Minibinder variants against a Planctomycetota thymidine kinase

The target, thymidine kinase from Planctomycetota: MSGGAATPLSTGQNGRIEVIQGCMFSGKTEELIARLRDARAAGRRVVACKHSIDDRYDPDHLITHTRERFDAIRAASAEAIERGAADAEVLGIDEGHFFGLPLVAVARRLAAGGRRVIVVGLEHDAWGRPFDPMPQLAELALHVVSKRCPCTVCGAAAMFTQRMVPVTDRCMVGGVGDYEPRCRAHFEPLPPPP

The starting design, an 86-residue minibinder: QLERIVVRLLRVDLRYFFGADDAAYRALAAGEYRRYPDGPDAALRIRYGRKRRRGRDYVYADVFFNGRLIATYRWDESALPELLAQ

Here is the predicted structure of the unmutated complex.
């Protein structure tokens, strides 16, 4: 008897994957919160997840720099998201890039079970490479939005996350002062750590 | 009709990047999206396109504010009839 497995929808709602991507500071988490609030207001059971590595500010909420908040569970792996999904009809996953390629299979199973799965993540890593699993999830998604905020140098559409301080690990955990949004012309990645 | 879907999806961006209040969001959602603020060249502009990629057909909507790209939406074309029927 498993309470952690995905529960099929008892309604006529179709399962799906949705992706919200872009560089840091592009408004991705605020878009996720808006979608989750709309679903909850419409009477859906909603769960939001964040990666446990991002516990610097508030471990129990999604929080934006505009101070919007939404309750969230912590997960250290894609499997933990699946266990924590319970009977959620709508599942929001912030910082999906931290979960790695295993998230692709988890999101696929949850959507096949009838759930609406919304994944937020960085489109590119600090070296400008596609940030797995985001490209793979985007290929599976019913729809994708790629959000573009202004480049801090020129104001053109930013798509890269520029590391501003020496890189001490390969994880992209950090905030204001550590990273800036940049367009391709003004993106100059630092060397990766040894 | 696709424009209404795009404007609905842009609700967060309009607030986040442009400071639009709730009345402005309601007006844009009601089909007035092209005229906020006044003037066609200062308005929100949407450019549609289609592309085939890896055997799937996609519809894109590039959204510009004052000439600057602020978001691109992409839908699997097979899902559009259901989305447009709402």
């Amino acid at each position: 008897m498993s309470g952690g497995a995905a529960t099929p929808l008892s309604t006529g709602q179709n399962g799906r994957i949705e992706v919200i991507q872009g560089c840091m500071f592009s408004g991705k988490t605020e878009e996720l919160i808006a979608r989750l609030r709309d679903a909850r207001a419409a009477g859906r059971r909603v769960v939001a997840c964040k990666h446990s590595i991002d516990d610097r500010y508030d471990p129990d909420h999604l929080i934006t720099h505009t101070r919007e908040r939404f309750d969230a569970i912590r997960a250290a792996s894609a499997e933990a998201i699946e266990r924590g999904a319970a009977d959620a009809e709508v599942l929001g996953i912030d910082e999906g890039h931290f979960f790695g390629l295993p998230l692709v299979a988890v999101a696929r199973r949850l959507a096949a079970g009838g759930r609406r799965v919304i994944v937020v993540g960085l489109e590119h890593d600090a070296w400008g490479r596609p940030f797995d699993p985001m490209p793979q999830l985007a290929e599976l998604a019913l729809h994708v939005v790629s959000k573009r905020c202004p480049c801090t140098v020129c104001g053109a559409a930013a798509m890269f996350t520029q590391r501003m301080v020496p890189v001490t690990d390969r994880c992209m955990v950090g905030g204001v002062g550590d990273y800036e949004p940049r367009c391709r012309a003004h993106f100059e990645p630092l060397p990766p750590p040894p | 009709q696709l424009e209404r879907i795009v404007v609905r999806l842009l609700r967060v961006d309009l607030r986040y990047f442009f400071g639009a209040d709730d009345a402005a969001y309601r007006a844009l959602a009601a089909g007035e999206y092209r005229r906020y603020p006044d003037g066609p060249d200062a308005a929100l502009r949407i450019r549609y396109g289609r592309k085939r990629r890896r055997g799937r057909d996609y519809v894109y909507a590039d959204v510009f504010f004052n000439g600057r790209l602020i978001a691109t939406y992409r839908w699997d074309e097979s899902a559009l009839p259901e989305l447009l029927a709402q």

The site lay along a target strand running from His143 to Arg148, with its flanking loops and nearby helices. The binder's third strand paired with it backbone to backbone, while the binder's first helix rested against the target helix carrying Glu31. All the structures and binding outcomes here came from computation, and none was measured. Each trial was made on, and compared with, the working design, meaning the best one up to that point.

1. With V12Y and R74M together, predicted affinity fell sharply. The binder's Val12, in the first helix, had rested against target Glu30 and Glu31. Its Arg74, on the third strand, had paired with target Val144 and hydrogen-bonded to the backbone of Ala138. The variant could not be placed reliably on the target, and this trial could not divide the blame between the mutations.

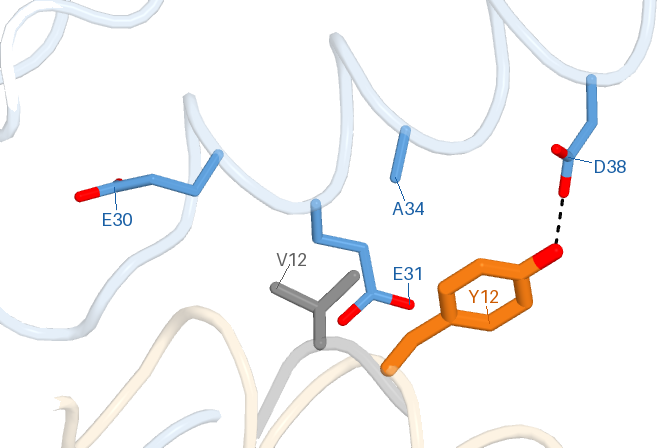
V12Y is shown with target Glu30, Glu31, Ala34 and Asp38, with the old side chain gray, the new one orange and the target residues blue. Only one of the repeated predictions is pictured each time, with dashes for its possible hydrogen bonds; the text counts only contacts that most of the models share.

2. The effect of R15M on modelled binding was neutral. Arg15, in the binder's first helix, had only grazed target Glu68, and methionine found no lasting partner. The binder's Tyr16 lost several contacts while its Phe17 picked up target Gly27, apparently at little net cost. The working design kept its arginine.

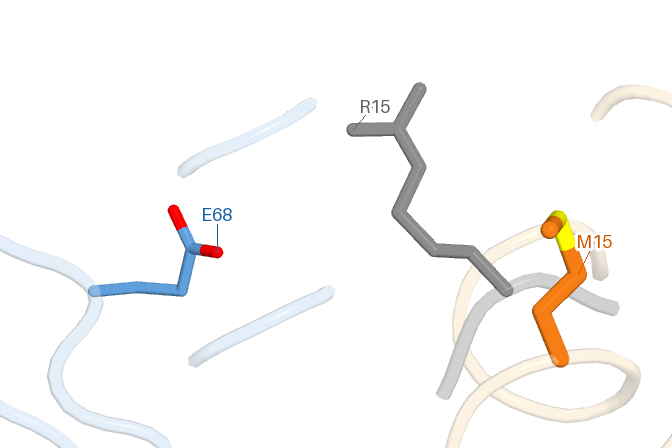
R15M is shown with target Glu68.

3. R68N rendered the binder neither more nor less potent in the predictions, and was not kept. Arg68, on the third strand, had leaned on target Pro150, whereas the shorter asparagine just brushed Gly155. Packing against that target loop seemed to contribute little at this stage.

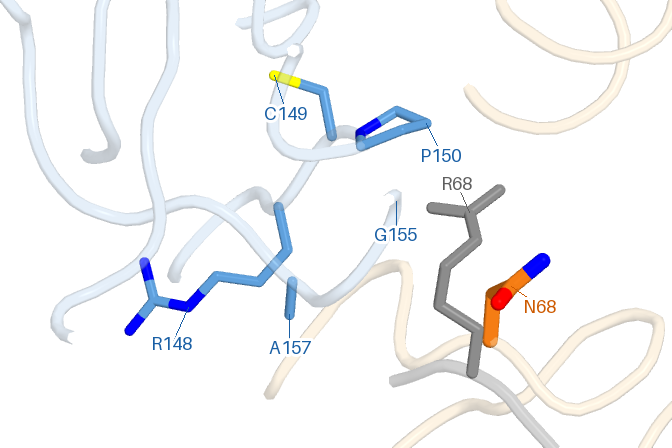
R68N is shown with target Arg148, Cys149, Pro150, Gly155 and Ala157.

4. In the presence of F17L, computed binding appeared unaffected. The ring of Phe17, in the first helix, had touched target Cys149, and leucine made no persistent contact. The ring therefore looked dispensable, though the working design stayed as it was.

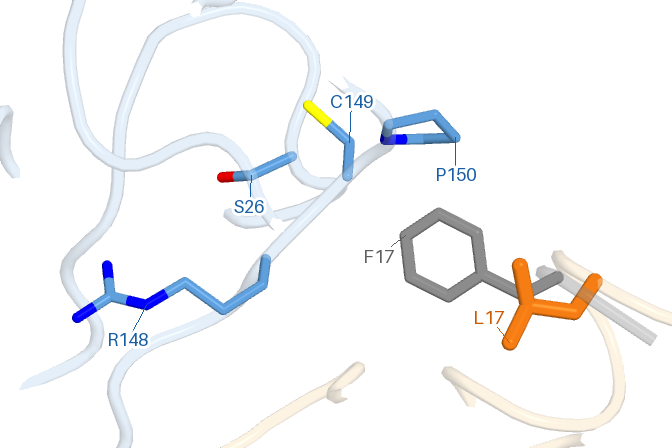
F17L is shown with target Ser26, Arg148, Cys149 and Pro150.

5. With R53S, expected affinity stayed put. Arg53, on the binder's first strand, had formed a salt bridge with target Glu139, which the small, neutral serine could not maintain. Surface salt bridges often gain little over contact with water, which may explain the tolerance. The mutation was set aside.

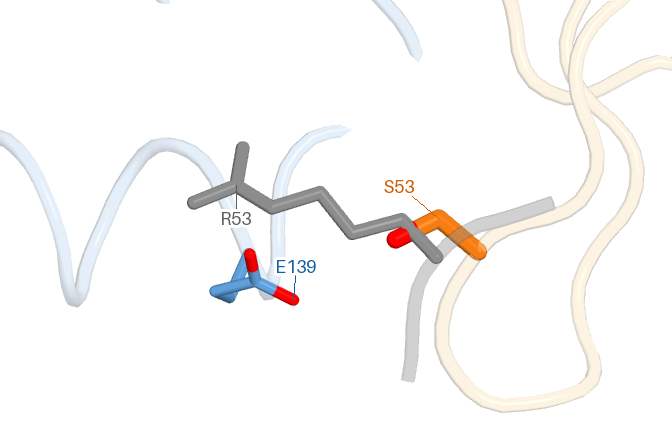
R53S is shown with target Glu139.

6. The predicted effect of E82Q on binding was neutral. Glu82, in the binder's third helix, had skimmed target Asn14, and glutamine skimmed both Asn14 and Arg16. Charge seemed unimportant at this fringe of the interface, and the glutamate remained.

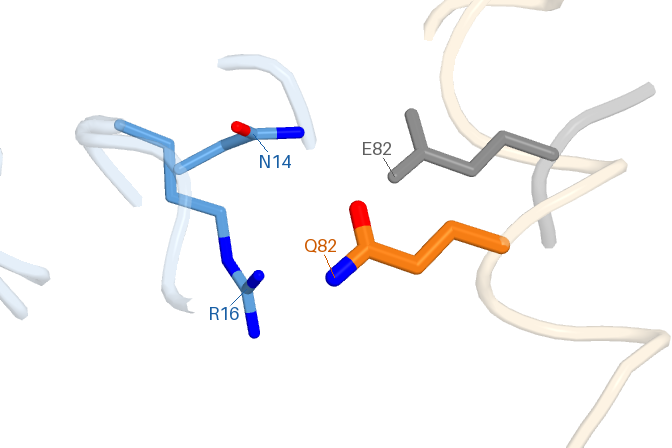
E82Q is shown with target Asn14 and Arg16.

7. R56Y rendered the binder less potent in the predictions. Arg56, on the second strand, had hydrogen-bonded to the backbone of target Glu139. No dependable bound arrangement emerged for the variant, so we can only infer that a stiff, neutral ring replaced the flexible, positive side chain poorly.

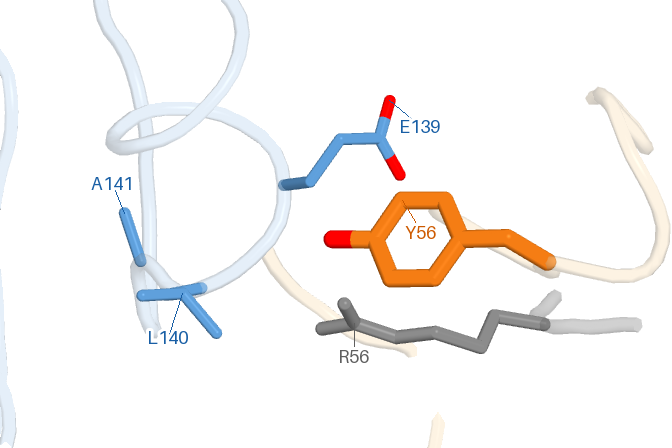
R56Y is shown with target Glu139, Leu140 and Ala141, with the variant laid onto the earlier design's pose.

8. In the presence of R74Y, modelled binding appeared diminished. The binder's new tyrosine preserved the backbone pairing with target Val144, but lost arginine's packing on that residue and its hydrogen bond to the Ala138 backbone. This suggested that the side chain mattered over and above the strand pairing.

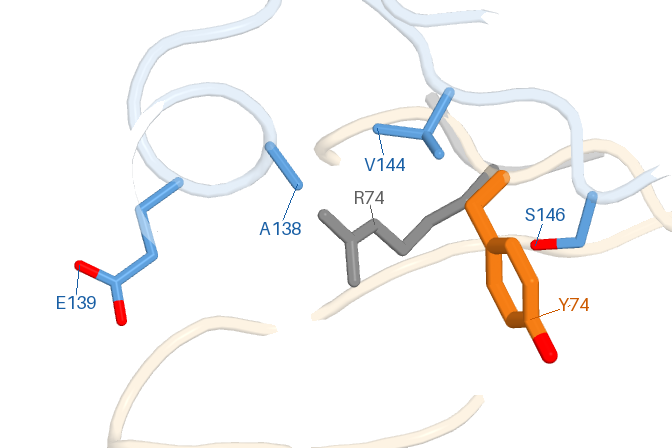
R74Y is shown with target Ala138, Glu139, Val144 and Ser146.

9. With R74F, predicted affinity dropped steeply, and the binder's placement became uncertain. Phenylalanine's side chain cannot donate the hydrogen bond that Arg74 gave to target Ala138. Together with the tyrosine and methionine variants, this pointed to a need for a long, positive donor. Tyrosine's polar hydroxyl may have softened its penalty, although no contact showed how.

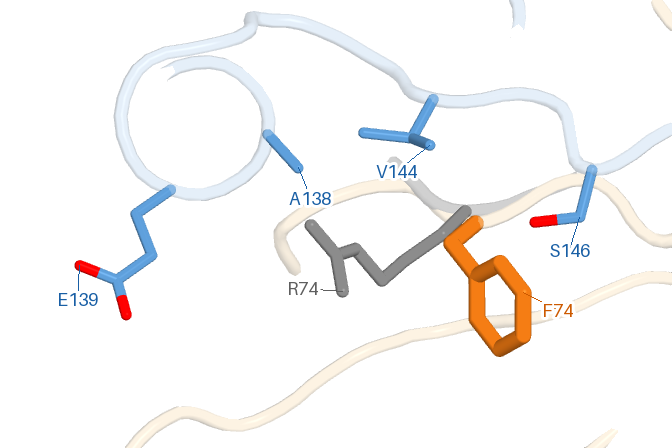
R74F is shown with target Ala138, Glu139, Val144 and Ser146.

10. The computed effect of A71R on binding was severely detrimental. Ala71 sat within the binder's pairing strand, lightly touching the target from Val145 to Arg148. The variant gave no trustworthy complex. Arginine may have crowded the strands apart or been repelled by target Lys147 and Arg148. The starting sequence was still the working design.

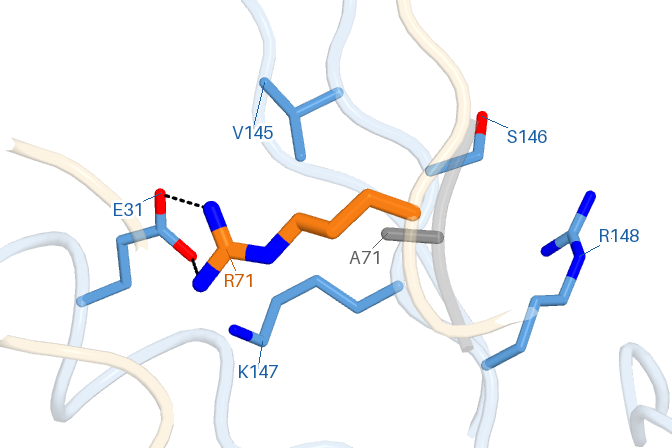
A71R is shown with target Glu31, Val145, Ser146, Lys147 and Arg148.

11. D76R rendered the binder more potent in the predictions and entered the working design. Asp76, on the third strand, had paired with the backbone of target Leu142. Arginine kept that bond and also reached the backbone of target Glu139. Its length, and a positive charge in place of a negative one, plausibly suited this acidic corner.

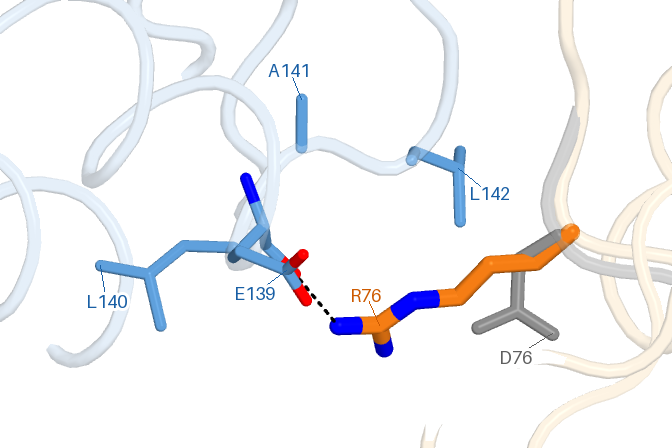
D76R is shown with target Glu139, Leu140, Ala141 and Leu142.

12. In the presence of R56P, predicted binding appeared diminished. In the new working design, binder Arg56 formed a salt bridge with target Glu139. Proline scarcely reached that residue, and the bridge from binder Arg54 vanished too. Proline may have distorted the strand, but since tyrosine also fared worse, losing arginine was the simpler explanation. Arg56 stayed.

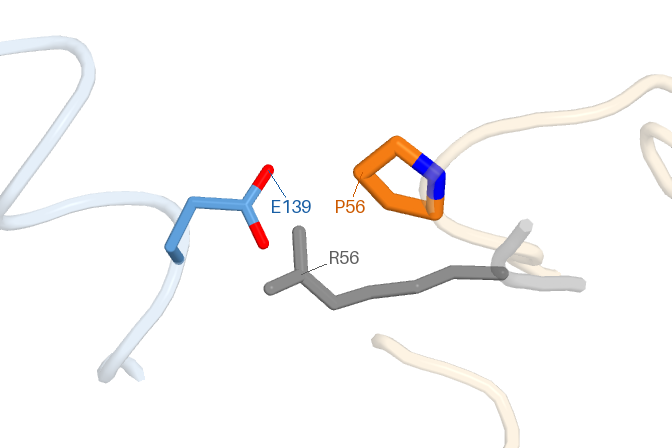
R56P is shown with target Glu139, with the old binder laid onto the new pose.

13. With R11K, expected affinity decreased, and the mutation was dropped. Arg11, in the first helix, had bridged to target Asp38 in the starting design, but had no stable partner in the working design. Lysine had none either, so the contacts did not explain the loss.

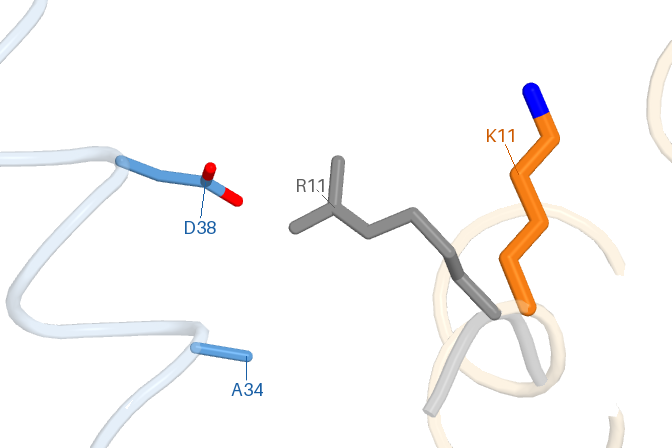
R11K is shown with target Ala34 and Asp38.

14. The effect of Y73V on modelled binding was favorable, and it was carried forward. Both side chains lay against target Val145 from the binder's third strand. Elsewhere, binder Leu9 met target His143, binder Glu82 met target Leu142, and the backbone of binder Arg11 bonded to target Glu31, while binder Arg76 lost its pairing with Leu142. Valine suits strands, and its smaller size may have let the helices settle closer.

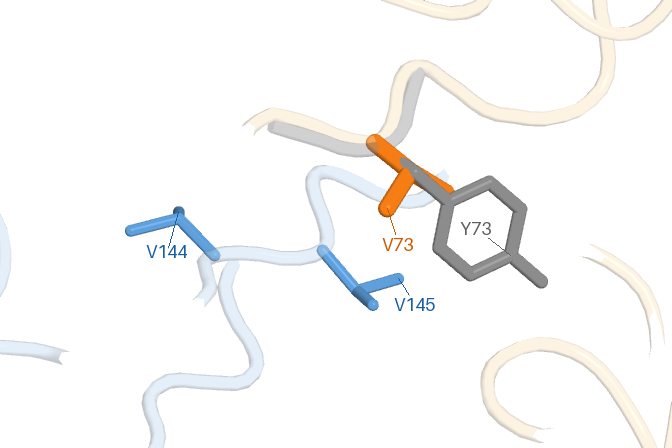
Y73V is shown with target Val144 and Val145.

15. L10Y and L69M together rendered the binder far less potent in the predictions, and neither was kept. In the first helix, Leu10 had brushed target Glu31 and Val145, while tyrosine brushed only Glu31. On the third strand, methionine kept Leu69's packing against target Arg148 but lost Ala157. Despite new packing by binder Leu9 and Asp13, the hydrogen bonds from binder Arg11 to target Glu31 and from binder Arg74 to target Ala138 disappeared. Either mutation could have shifted the fit.

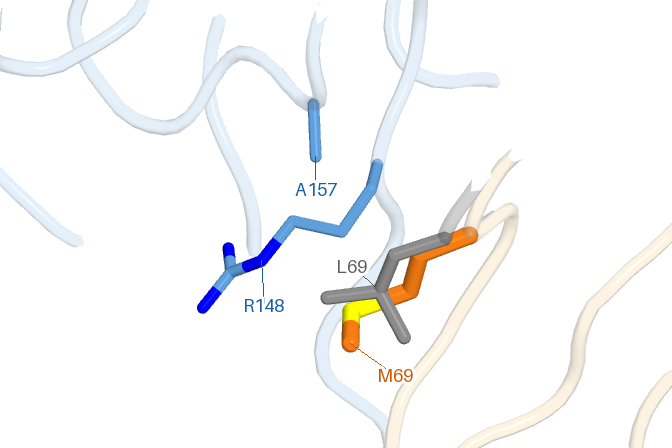
L69M is shown with target Arg148 and Ala157.

16. In the presence of F17A and L83F, computed binding appeared enhanced, and both joined the working design. Binder position 17 had no lasting contact before or after. In the third helix, Leu83 had rested on target Leu142, whereas phenylalanine lay against His143. Binder Leu10, Arg15 and Arg76 gained contacts with target Val145, Glu68 and Ala141, respectively, while binder Val73 let go of Val145 and Arg11 of Glu31. Packing between rings was a plausible cause, but neither mutation was tested alone.

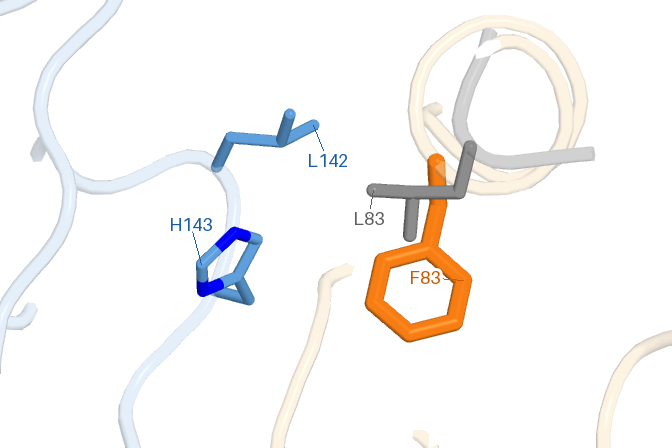
L83F is shown with target Leu142 and His143.

17. With R11E, predicted affinity increased, and the mutation was kept. Binder Arg11 had by then regained its salt bridge with target Asp38, and glutamate made no sustained contact. However, binder Asp13 gained a salt bridge with target Arg35 and a hydrogen bond to His143, and binder Tyr16 settled against target Glu31. Binder Leu9, Leu10 and Val12 lost their packing. Reversing the charge may have moved the first helix into a better position.

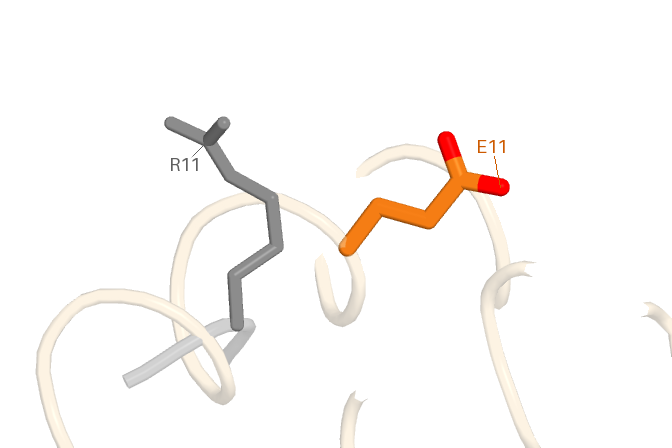
R11E is shown with the old binder laid onto the new pose and no target residue close enough to draw.

The best design overall carried R11E, F17A, Y73V, D76R and L83F. It was predicted to bind far better than the starting design, and its interface was modelled with confidence.

Its sequence: QLERIVVRLLEVDLRYAFGADDAAYRALAAGEYRRYPDGPDAALRIRYGRKRRRGRDYVYADVFFNGRLIATVRWRESALPEFLAQ

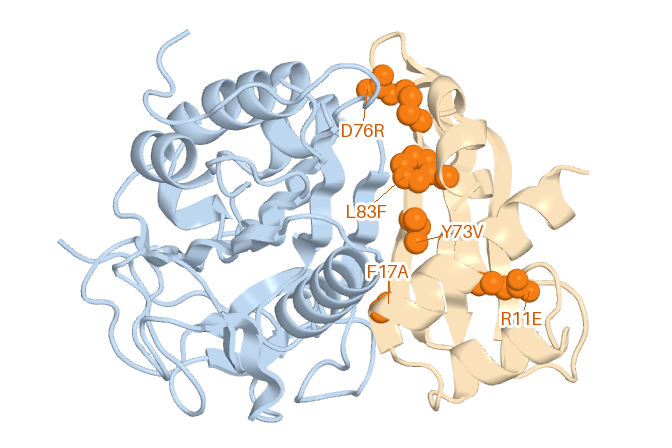
The whole final complex is shown with the target pale blue, the binder pale orange and the side chains that differ from the start as orange spheres.

So what did this target want from a binder? The predictions favored a paired strand, with binder Ile70, Thr72, Arg74 and Arg76 bonded through their backbones to target Arg148, Ser146, Val144 and Leu142. They favored small side chains along it at binder positions 71 and 73, and arginines at 56, 74 and 76, near target Ala138 and Glu139.

Around that strand, the best design covered target Leu142 and His143 with binder Trp75, Ala79 and Phe83, the last introduced together with Ala17. In the binder's first helix, glutamate was preferred at position 11, while acidic Asp13 engaged target Arg35 and aromatic Tyr16 lay along the target helix, hydrogen-bonding to Asp38.

The single mutations tried at binder positions 15, 17, 53, 68 and 82 mattered little. The predictions argued against replacing binder Arg56 or Arg74, putting lysine at 11, combining L10Y with L69M, or placing a bulky, positive arginine at 71, where the strands met.